# Side-chain requirements of a nanobody interface with a zinc-binding domain protein

The target is a primase-helicase zinc-binding domain-containing protein from Aeromonas.

Target sequence: MTMAIKGGASPRFVSDVAAAACGHWPELLAAVGIDTPSRGKHGPCPACGGKDRFRLDDKGGRGTWICSQCGNGDGLDLVCRVFSTPPKEAAELIAPLVGLPAGGLDPIERERIQRQQQARAEQ

Starting nanobody, numbered sequentially rather than by an antibody scheme: QVQLVESGGGLVQAGGSLRLSCAASERTDSIKVMGWFRQAPGKEREFVAAITLLIGYTDYADSVKGRFTISRDNNKNTISLQMNSLKPEDTAVYYCAAAPSANGRRRPESYDHWGQGTQVTVSS

Predicted structure:
């Protein structure tokens, strides 16, 4: 992904969405209409359609996957591939499902959410 | 069983507009995508547009981008296709279709429910 963007908002927006999506990828993928095999099982690739080429591992809650044809990535990368969208547009599809505004967080809200997520991670 | 019923087809002059509607007989969680395909005489059924019902992501064939707009009304289990700047090559039977996922949404084989079709004729 190459982004020429204001104040780093696109990289921050995409990473904010990925962080908020952490731990929720099987449900999020289903919600956007992406059908995947059960976690850890091989099956049809949602992006290329290849049989038994795809596995959703969801390592660390990041929605990680592998396809012998398409390569690998995290949950947002899969959304990008299935909908043929850039990372920002893929994040915009996910953001409402994880409680983030579609245009990204203002700085005050981002700091509040980051503190909240930091507190959860330290428990 | 889900039934799809199209309406709004007809005859229109080139440059004109039509709005198609498609009503699904029932809401079901197994339907994630609805869309429109069209078939002109002597041609294969081709993808026109699709929309994901929960999040509203839209996808369009290149030949209709900027002229056609797909929309949804989840409360009425309907989708619509606003067709503007119509051309004679848009003449076809338009079919509403529904699918269980967005995987392969441009391929007719991915759709498991189909309407009977509605004729759109654009005169020059």
């Amino acid at each position: 992904m190459t982004m020429a963007i204001k104040g780093g908002a696109s990289p921050r927006f995409v990473s904010d969405v990925a962080a908020a999506a952490c731990g929720h990828w099987p449900e999020l993928l289903a919600a956007v209409g992406i059908d995947t095999p059960s976690r850890g099982k091989h099956g049809p690739c949602p992006a290329c359609g290849g049989k038994d080429r795809f596995r959703l591992d969801d390592k660390g809650g990041r929605g990680t996957w592998i396809c012998s044809q398409c390569g690998n990535g995290d949950g947002l990368d899969l959304v990008c591939r299935v909908f043929s969208t850039p990372p920002k547009e893929a994040a915009e599809l996910i953001a409402p499902l994880v409680g983030l505004p579609a245009g990204g967080l203002d700085p005050i809200e981002r700091e509040r959410i980051q503190r909240q997520q930091q507190a959860r991670a330290e428990q | 069983q889900v039934q799809l019923v199209e309406s709004g087809g007809g005859l229109v002059q080139a440059g004109g507009s039509l709005r198609l509607s498609c009503a699904a007989s029932e809401r079901t969680d197994s339907i994630k995508v609805m869309g429109w395909f069209r078939q002109a005489p002597g041609k294969e059924r081709e993808f026109v547009a699709a929309i994901t019902l929960l999040i509203g992501y839209t996808d369009y064939a290149d030949s209709v981008k900027g002229r056609f707009t797909i929309s949804r009304d989840n409360n009425k289990n309907t989708i619509s296709l606003q067709m503007n700047s119509l051309k004679p090559e848009d003449t076809a039977v338009y079919y509403c279709a529904a699918a269980p996922s967005a995987n392969g949404r441009r391929r007719p084989e991915s759709y498991d429910h189909w309407g009977q079709g509605t004729q759109v004729t654009v005169s020059s």

All structures and outcomes here are computed, with a score of the predicted interface, not an assay, deciding each comparison.

## CDR2 and CDR3 at the target's helices and adjoining loops

The first variant carries Ala102→His in CDR3. The binder's alanine forms a backbone-to-backbone hydrogen bond with target Gly33 and rests against target Phe83. By the score, the variant is far inferior to the starting design, which remains the current lead. The histidine variant cannot be placed reliably on the target, so its contacts are unknown. An imidazole ring probably needs more room than is available where the two backbones meet.

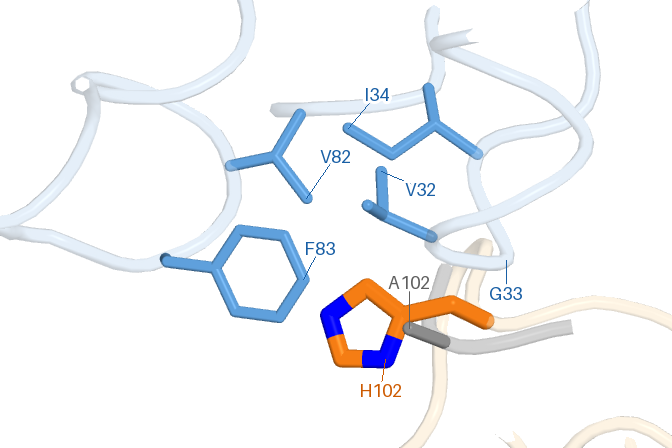
Ala102→His near target Gly33 and Phe83, with the old side chain in gray, the new one in orange and target residues in blue. Here and below, any dashes link polar atoms that lie close in one sampled model; the description keeps to bonds found in a majority of the models.

In CDR2, Leu54→Asp replaces a leucine that lies against Ala31 in a target helix. This variant is superior by the score and becomes the current lead. The aspartate only grazes Ala31, so no new contact explains the gain. One possibility is that this peripheral position suits a short, readily hydrated side chain.

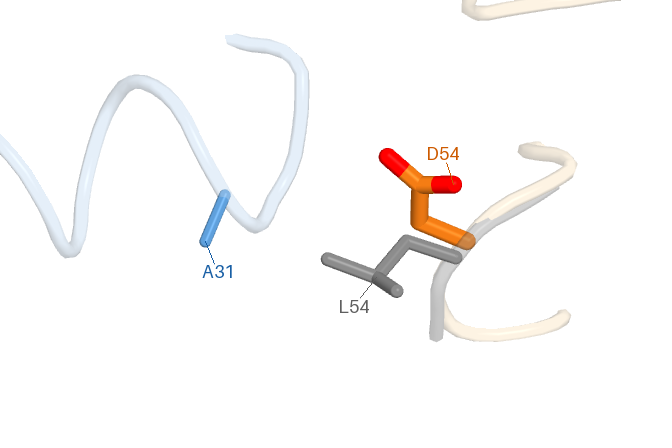
Leu54→Asp beside target Ala31.

Asn103→Phe alters a CDR3 residue that hydrogen-bonds to the backbone of target Asp35 and fits against both Asp35 and Pro46, two loop residues. The result is far inferior by the score, and the asparagine stays. No dependable binding arrangement emerges. A phenyl ring is larger than an amide and lacks its hydrogen-bonding groups, and either difference may matter.

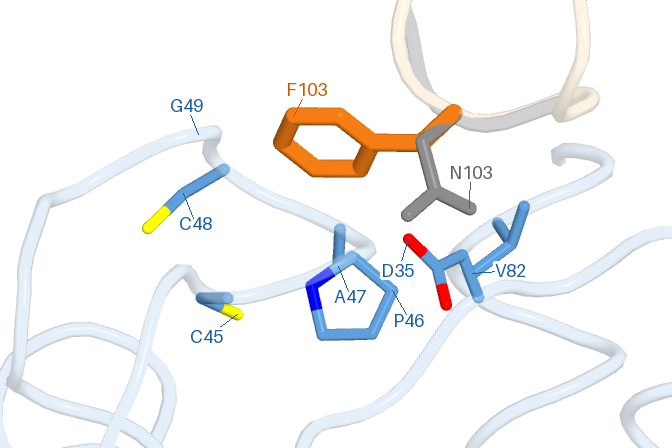
Asn103→Phe laid onto the earlier design's pose, near target Asp35, Pro46 and Val82.

Thr52→Val exchanges a hydroxyl for a methyl group in a CDR2 residue that touches target Phe83. The score ranks the variant as superior, and Val52 joins Asp54 in the current lead. Valine meets the same phenylalanine. Since the two side chains have nearly the same shape, the benefit plausibly comes from offering the aromatic ring a wholly nonpolar neighbour.

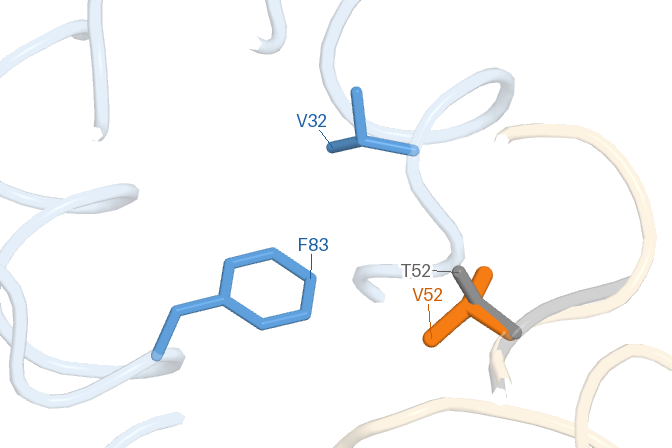
Thr52→Val with target Val32 and Phe83.

Nearby in CDR2, Ile55→Phe enlarges a residue that in the current lead sits against target Val32 alone, although it also reaches Leu93 and Leu97 in the starting design. The substitution proves far inferior by the score and is discarded. Phenylalanine contacts all three target residues, so lost contacts do not explain the result. The rigid ring may fit this hydrophobic patch only at some cost to the seating of the loop.

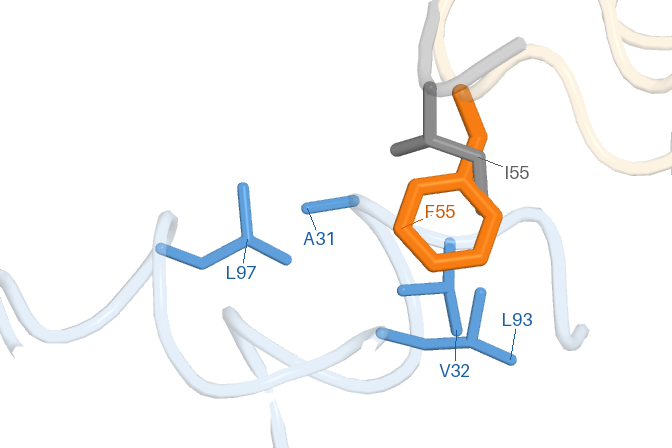
Ile55→Phe among target Ala31, Val32, Leu93 and Leu97.

Asn103→Leu puts a hydrocarbon of similar size in place of the CDR3 amide that lies against target Asp35 and Pro46 and bonds to the Asp35 backbone. By the score it is greatly inferior, leaving the current lead unchanged. The prediction does not settle on a trustworthy complex. Because leucine roughly preserves asparagine's shape, the result suggests that polarity matters here.

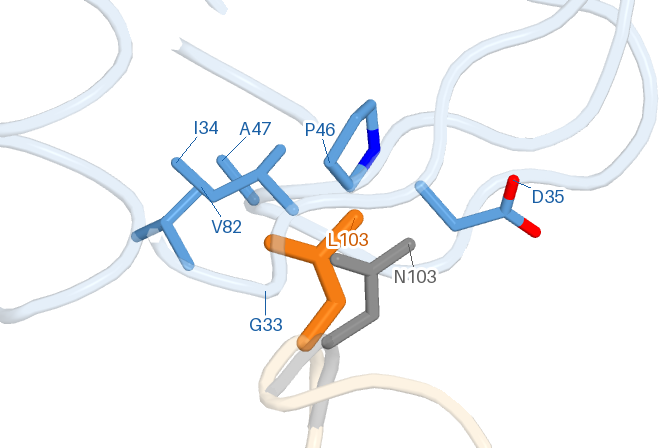
Asn103→Leu superimposed on the earlier design's pose, with target Gly33, Asp35 and Pro46.

Ala102→Ser adds a single hydroxyl to the CDR3 alanine, which now nestles against target Gly33 and Phe83 while keeping its backbone bond to Gly33. The variant is far inferior by the score, so alanine is retained. Serine preserves both interactions with Gly33 but loses the contact with Phe83. Small size is apparently insufficient, and the side chain may also need to be nonpolar.

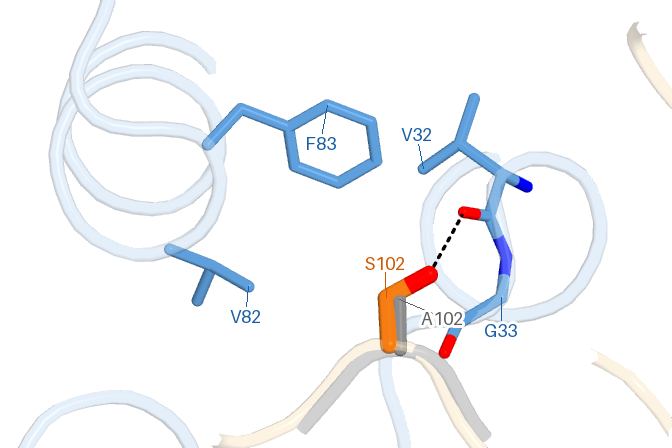
Ala102→Ser with target Val32, Gly33, Val82 and Phe83.

With Asn103→Asp, the binder residue that bonds to the backbone of target Asp35 and touches Pro46 keeps its shape but acquires a negative charge. The score places this variant far below the current lead, and it is set aside. Its position on the target is uncertain. A carboxylate cannot donate a hydrogen bond as an amide can, and it may also be repelled by Asp35.

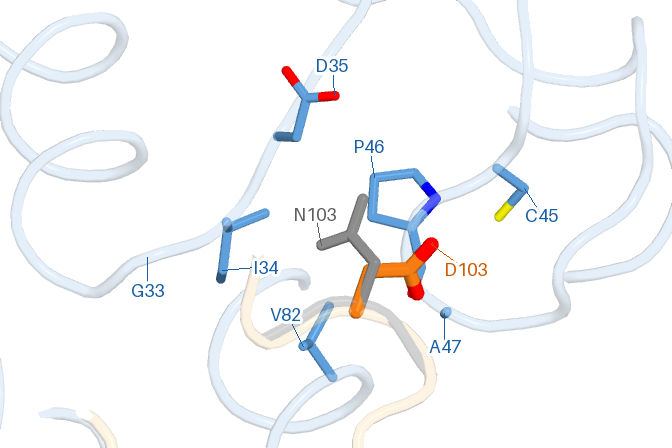
Asn103→Asp laid onto the earlier design's pose, near target Ile34, Asp35 and Pro46.

## CDR3 and the target's cysteine-bearing loop

Gly104→Arg introduces a long, positively charged side chain where the binder's glycine only brushes target Pro46. The variant is superior by the score, and the current lead now carries Val52, Asp54 and Arg104. The arginine lies along target Ala47, Cys48 and Gly49 and hydrogen-bonds to the Cys48 backbone. Elsewhere, binder Tyr57 gains a contact with target Thr85. The likely advantage is reach, since arginine extends the interface along a loop whose small residues leave the backbone accessible.

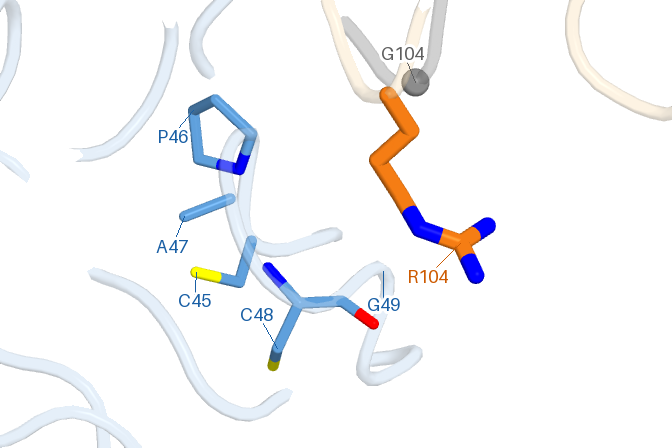
Gly104→Arg beside the target loop from Cys45 to Gly49.

## The surface around target Phe83

Tyr57→Glu changes a CDR2 tyrosine that hydrogen-bonds to the backbone of target Phe83 and leans on Phe83, Thr85 and Leu93. This substitution is inferior by a wide margin in the score and is not kept. No reliable bound structure is predicted. Loss of the ring is one possible cause, and another is the arrival of a negative charge on a largely nonpolar surface near target Glu89.

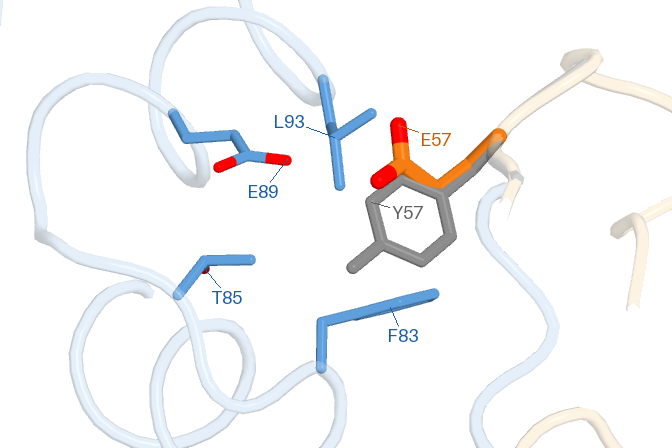
Tyr57→Glu overlaid on the earlier design's pose, with target Phe83, Thr85, Glu89 and Leu93.

Ala102→Lys places a flexible, charged chain at the CDR3 position that bonds to target Gly33 and abuts both Gly33 and Phe83. The current lead is far superior by the score and stands. The lysine variant yields no credible placement. Together with histidine and serine, it points to a confined site that accepts neither added bulk nor polarity.

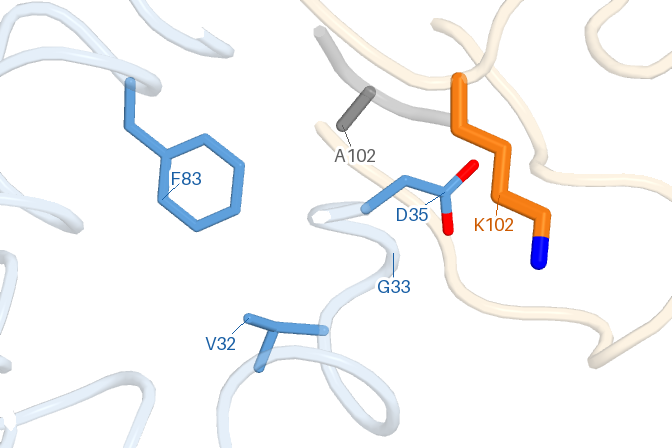
Ala102→Lys near target Val32, Gly33, Asp35 and Phe83.

Tyr57→Asn substitutes a small, neutral amide for the CDR2 ring that spans target Phe83, Thr85 and Leu93 and bonds to the Phe83 backbone. By the score the two designs are about equivalent, and the current lead keeps its tyrosine. Asparagine still touches Phe83 and Leu93 but gives up the hydrogen bond and the Thr85 contact, while binder Arg105 loses its bonds to the backbone of target Val82 and Phe83. The contacts do not explain why these losses cost so little. The ring is evidently dispensable in the prediction, which makes charge the more likely difficulty with glutamate.

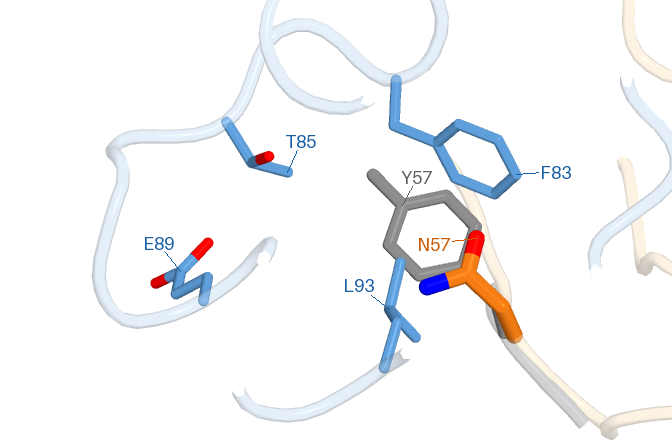
Tyr57→Asn with target Phe83, Thr85, Glu89 and Leu93.

## CDR3 between target Asp35 and Pro46

Asn103→Leu recurs, now with Arg104 as its neighbour in the binder. The asparagine being replaced still bonds to the backbone of target Asp35 and touches Asp35 and Pro46. Again the variant is far inferior by the score and is dropped. It has no well-defined placement, which suggests that the arginine's added contacts cannot make up for the missing amide.

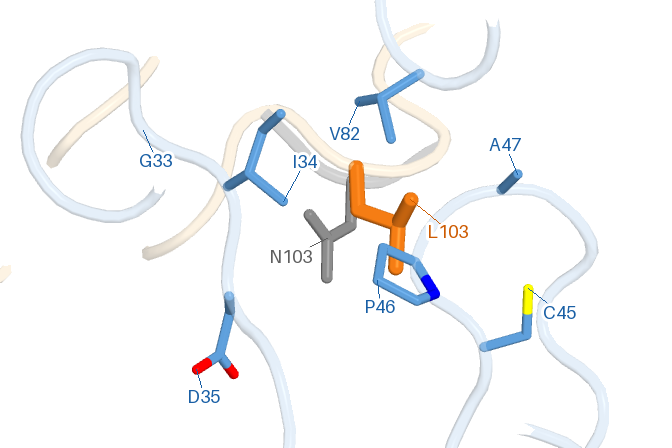
Asn103→Leu laid onto the earlier design's pose, near target Asp35, Cys45 and Pro46.

Asn103→Gln keeps the binder's amide at target Asp35 and Pro46 but lengthens the side chain by one methylene group. The score judges it greatly inferior, and the current lead is unchanged. Glutamine retains both contacts and the bond to the Asp35 backbone, so the differences lie elsewhere. Binder Arg104 gains hydrogen bonds to the backbone of target Cys45 and Pro46 but leaves Ala47, while binder Val52 and Tyr57 part from target Phe83 and Thr85, respectively. The longer side chain may satisfy its local partners only by shifting the rest of the interface.

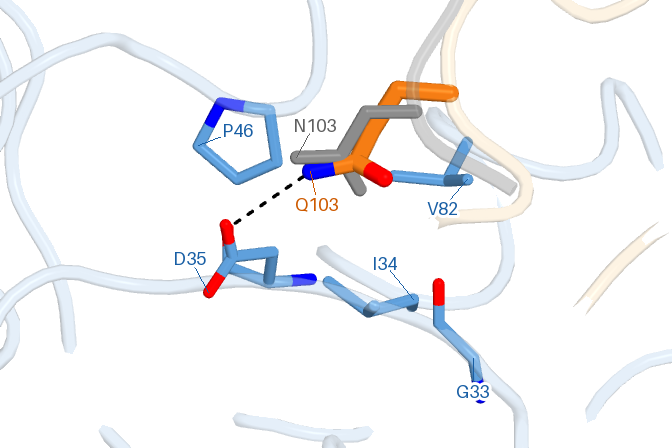
Asn103→Gln with target Gly33, Ile34, Asp35 and Pro46.

Asn103→His offers a polar ring in place of the binder amide that bonds to target Asp35 and adjoins Pro46. It ranks as far inferior by the score and is not carried forward. The modelled complex is too uncertain for contacts to be assigned. Histidine can donate a hydrogen bond, but its ring is probably too bulky or presents the donor at an unsuitable angle.

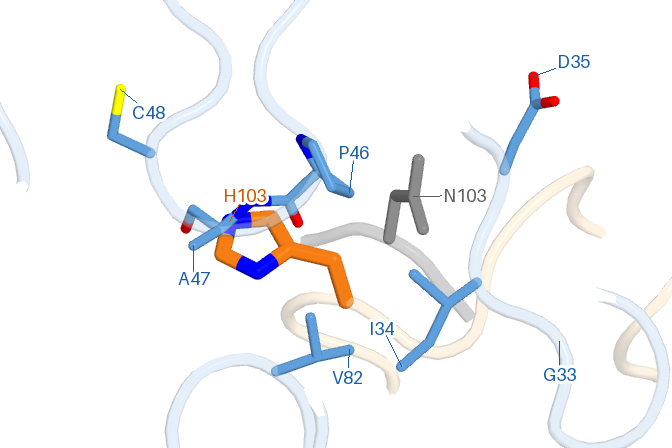
Asn103→His superimposed on the earlier design's pose, near target Asp35, Pro46 and Cys48.

Asn103→Thr brings a short, branched alcohol to the same CDR3 position, where asparagine bridges target Asp35 and Pro46. By the score the variant is far inferior, and asparagine remains. Threonine touches Pro46 and bonds to its backbone, but no longer engages Asp35. Binder Arg104 also loses target Ala47 and Gly49, and binder Tyr57 loses target Thr85. Threonine seems too short to link the two target loops as asparagine does.

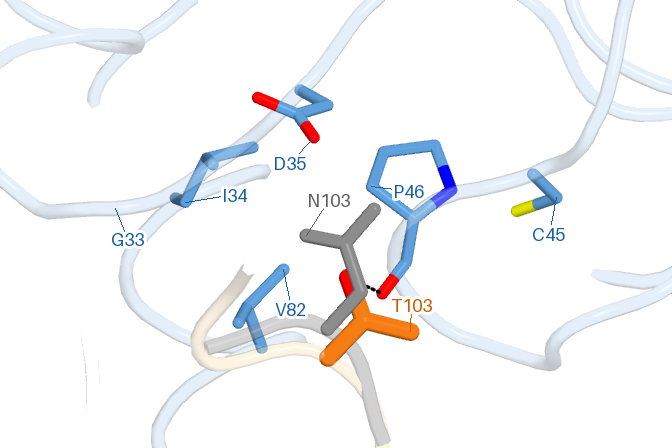
Asn103→Thr with target Asp35, Cys45 and Pro46.

## The interface as a whole

The best design overall combines Thr52→Val, Leu54→Asp and Gly104→Arg. It is far superior to the starting nanobody by the score, and its interface is predicted with confidence.

Final sequence: QVQLVESGGGLVQAGGSLRLSCAASERTDSIKVMGWFRQAPGKEREFVAAIVLDIGYTDYADSVKGRFTISRDNNKNTISLQMNSLKPEDTAVYYCAAAPSANRRRRPESYDHWGQGTQVTVSS

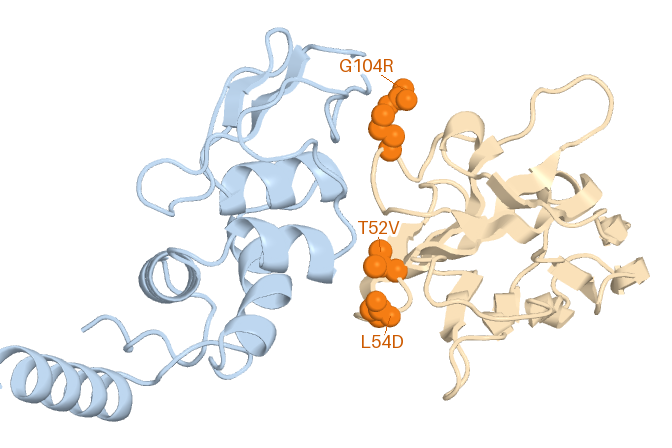
The whole final complex, with the target in pale blue, the binder in pale orange and the side chains that differ from the start as orange spheres.

The predictions favor a binder that covers the target's nonpolar surface at Val32, Phe83 and Leu93 while hydrogen-bonding to accessible target backbone. In CDR3, they favor a small, nonpolar alanine at position 102, against target Gly33 and Phe83, and asparagine at 103, whose neutral amide appears to have the length needed between target Asp35 and Pro46. Arginine at 104 extends the modelled interface over target Ala47 to Gly49. Binder Arg105 bonds to the backbone of target Val82 and Phe83, although no substitution tests it directly.

In CDR2, the preferred residues are branched and aliphatic at positions 52 and 55, with valine against target Phe83 and isoleucine against target Val32. Aspartate is favored over leucine at the peripheral position 54, and position 57 accepts tyrosine or asparagine about equally. The predictions argue against bulk or polarity at 102, phenylalanine at 55, glutamate at 57, and every replacement tried at 103, including asparagine's close relatives aspartate and glutamine.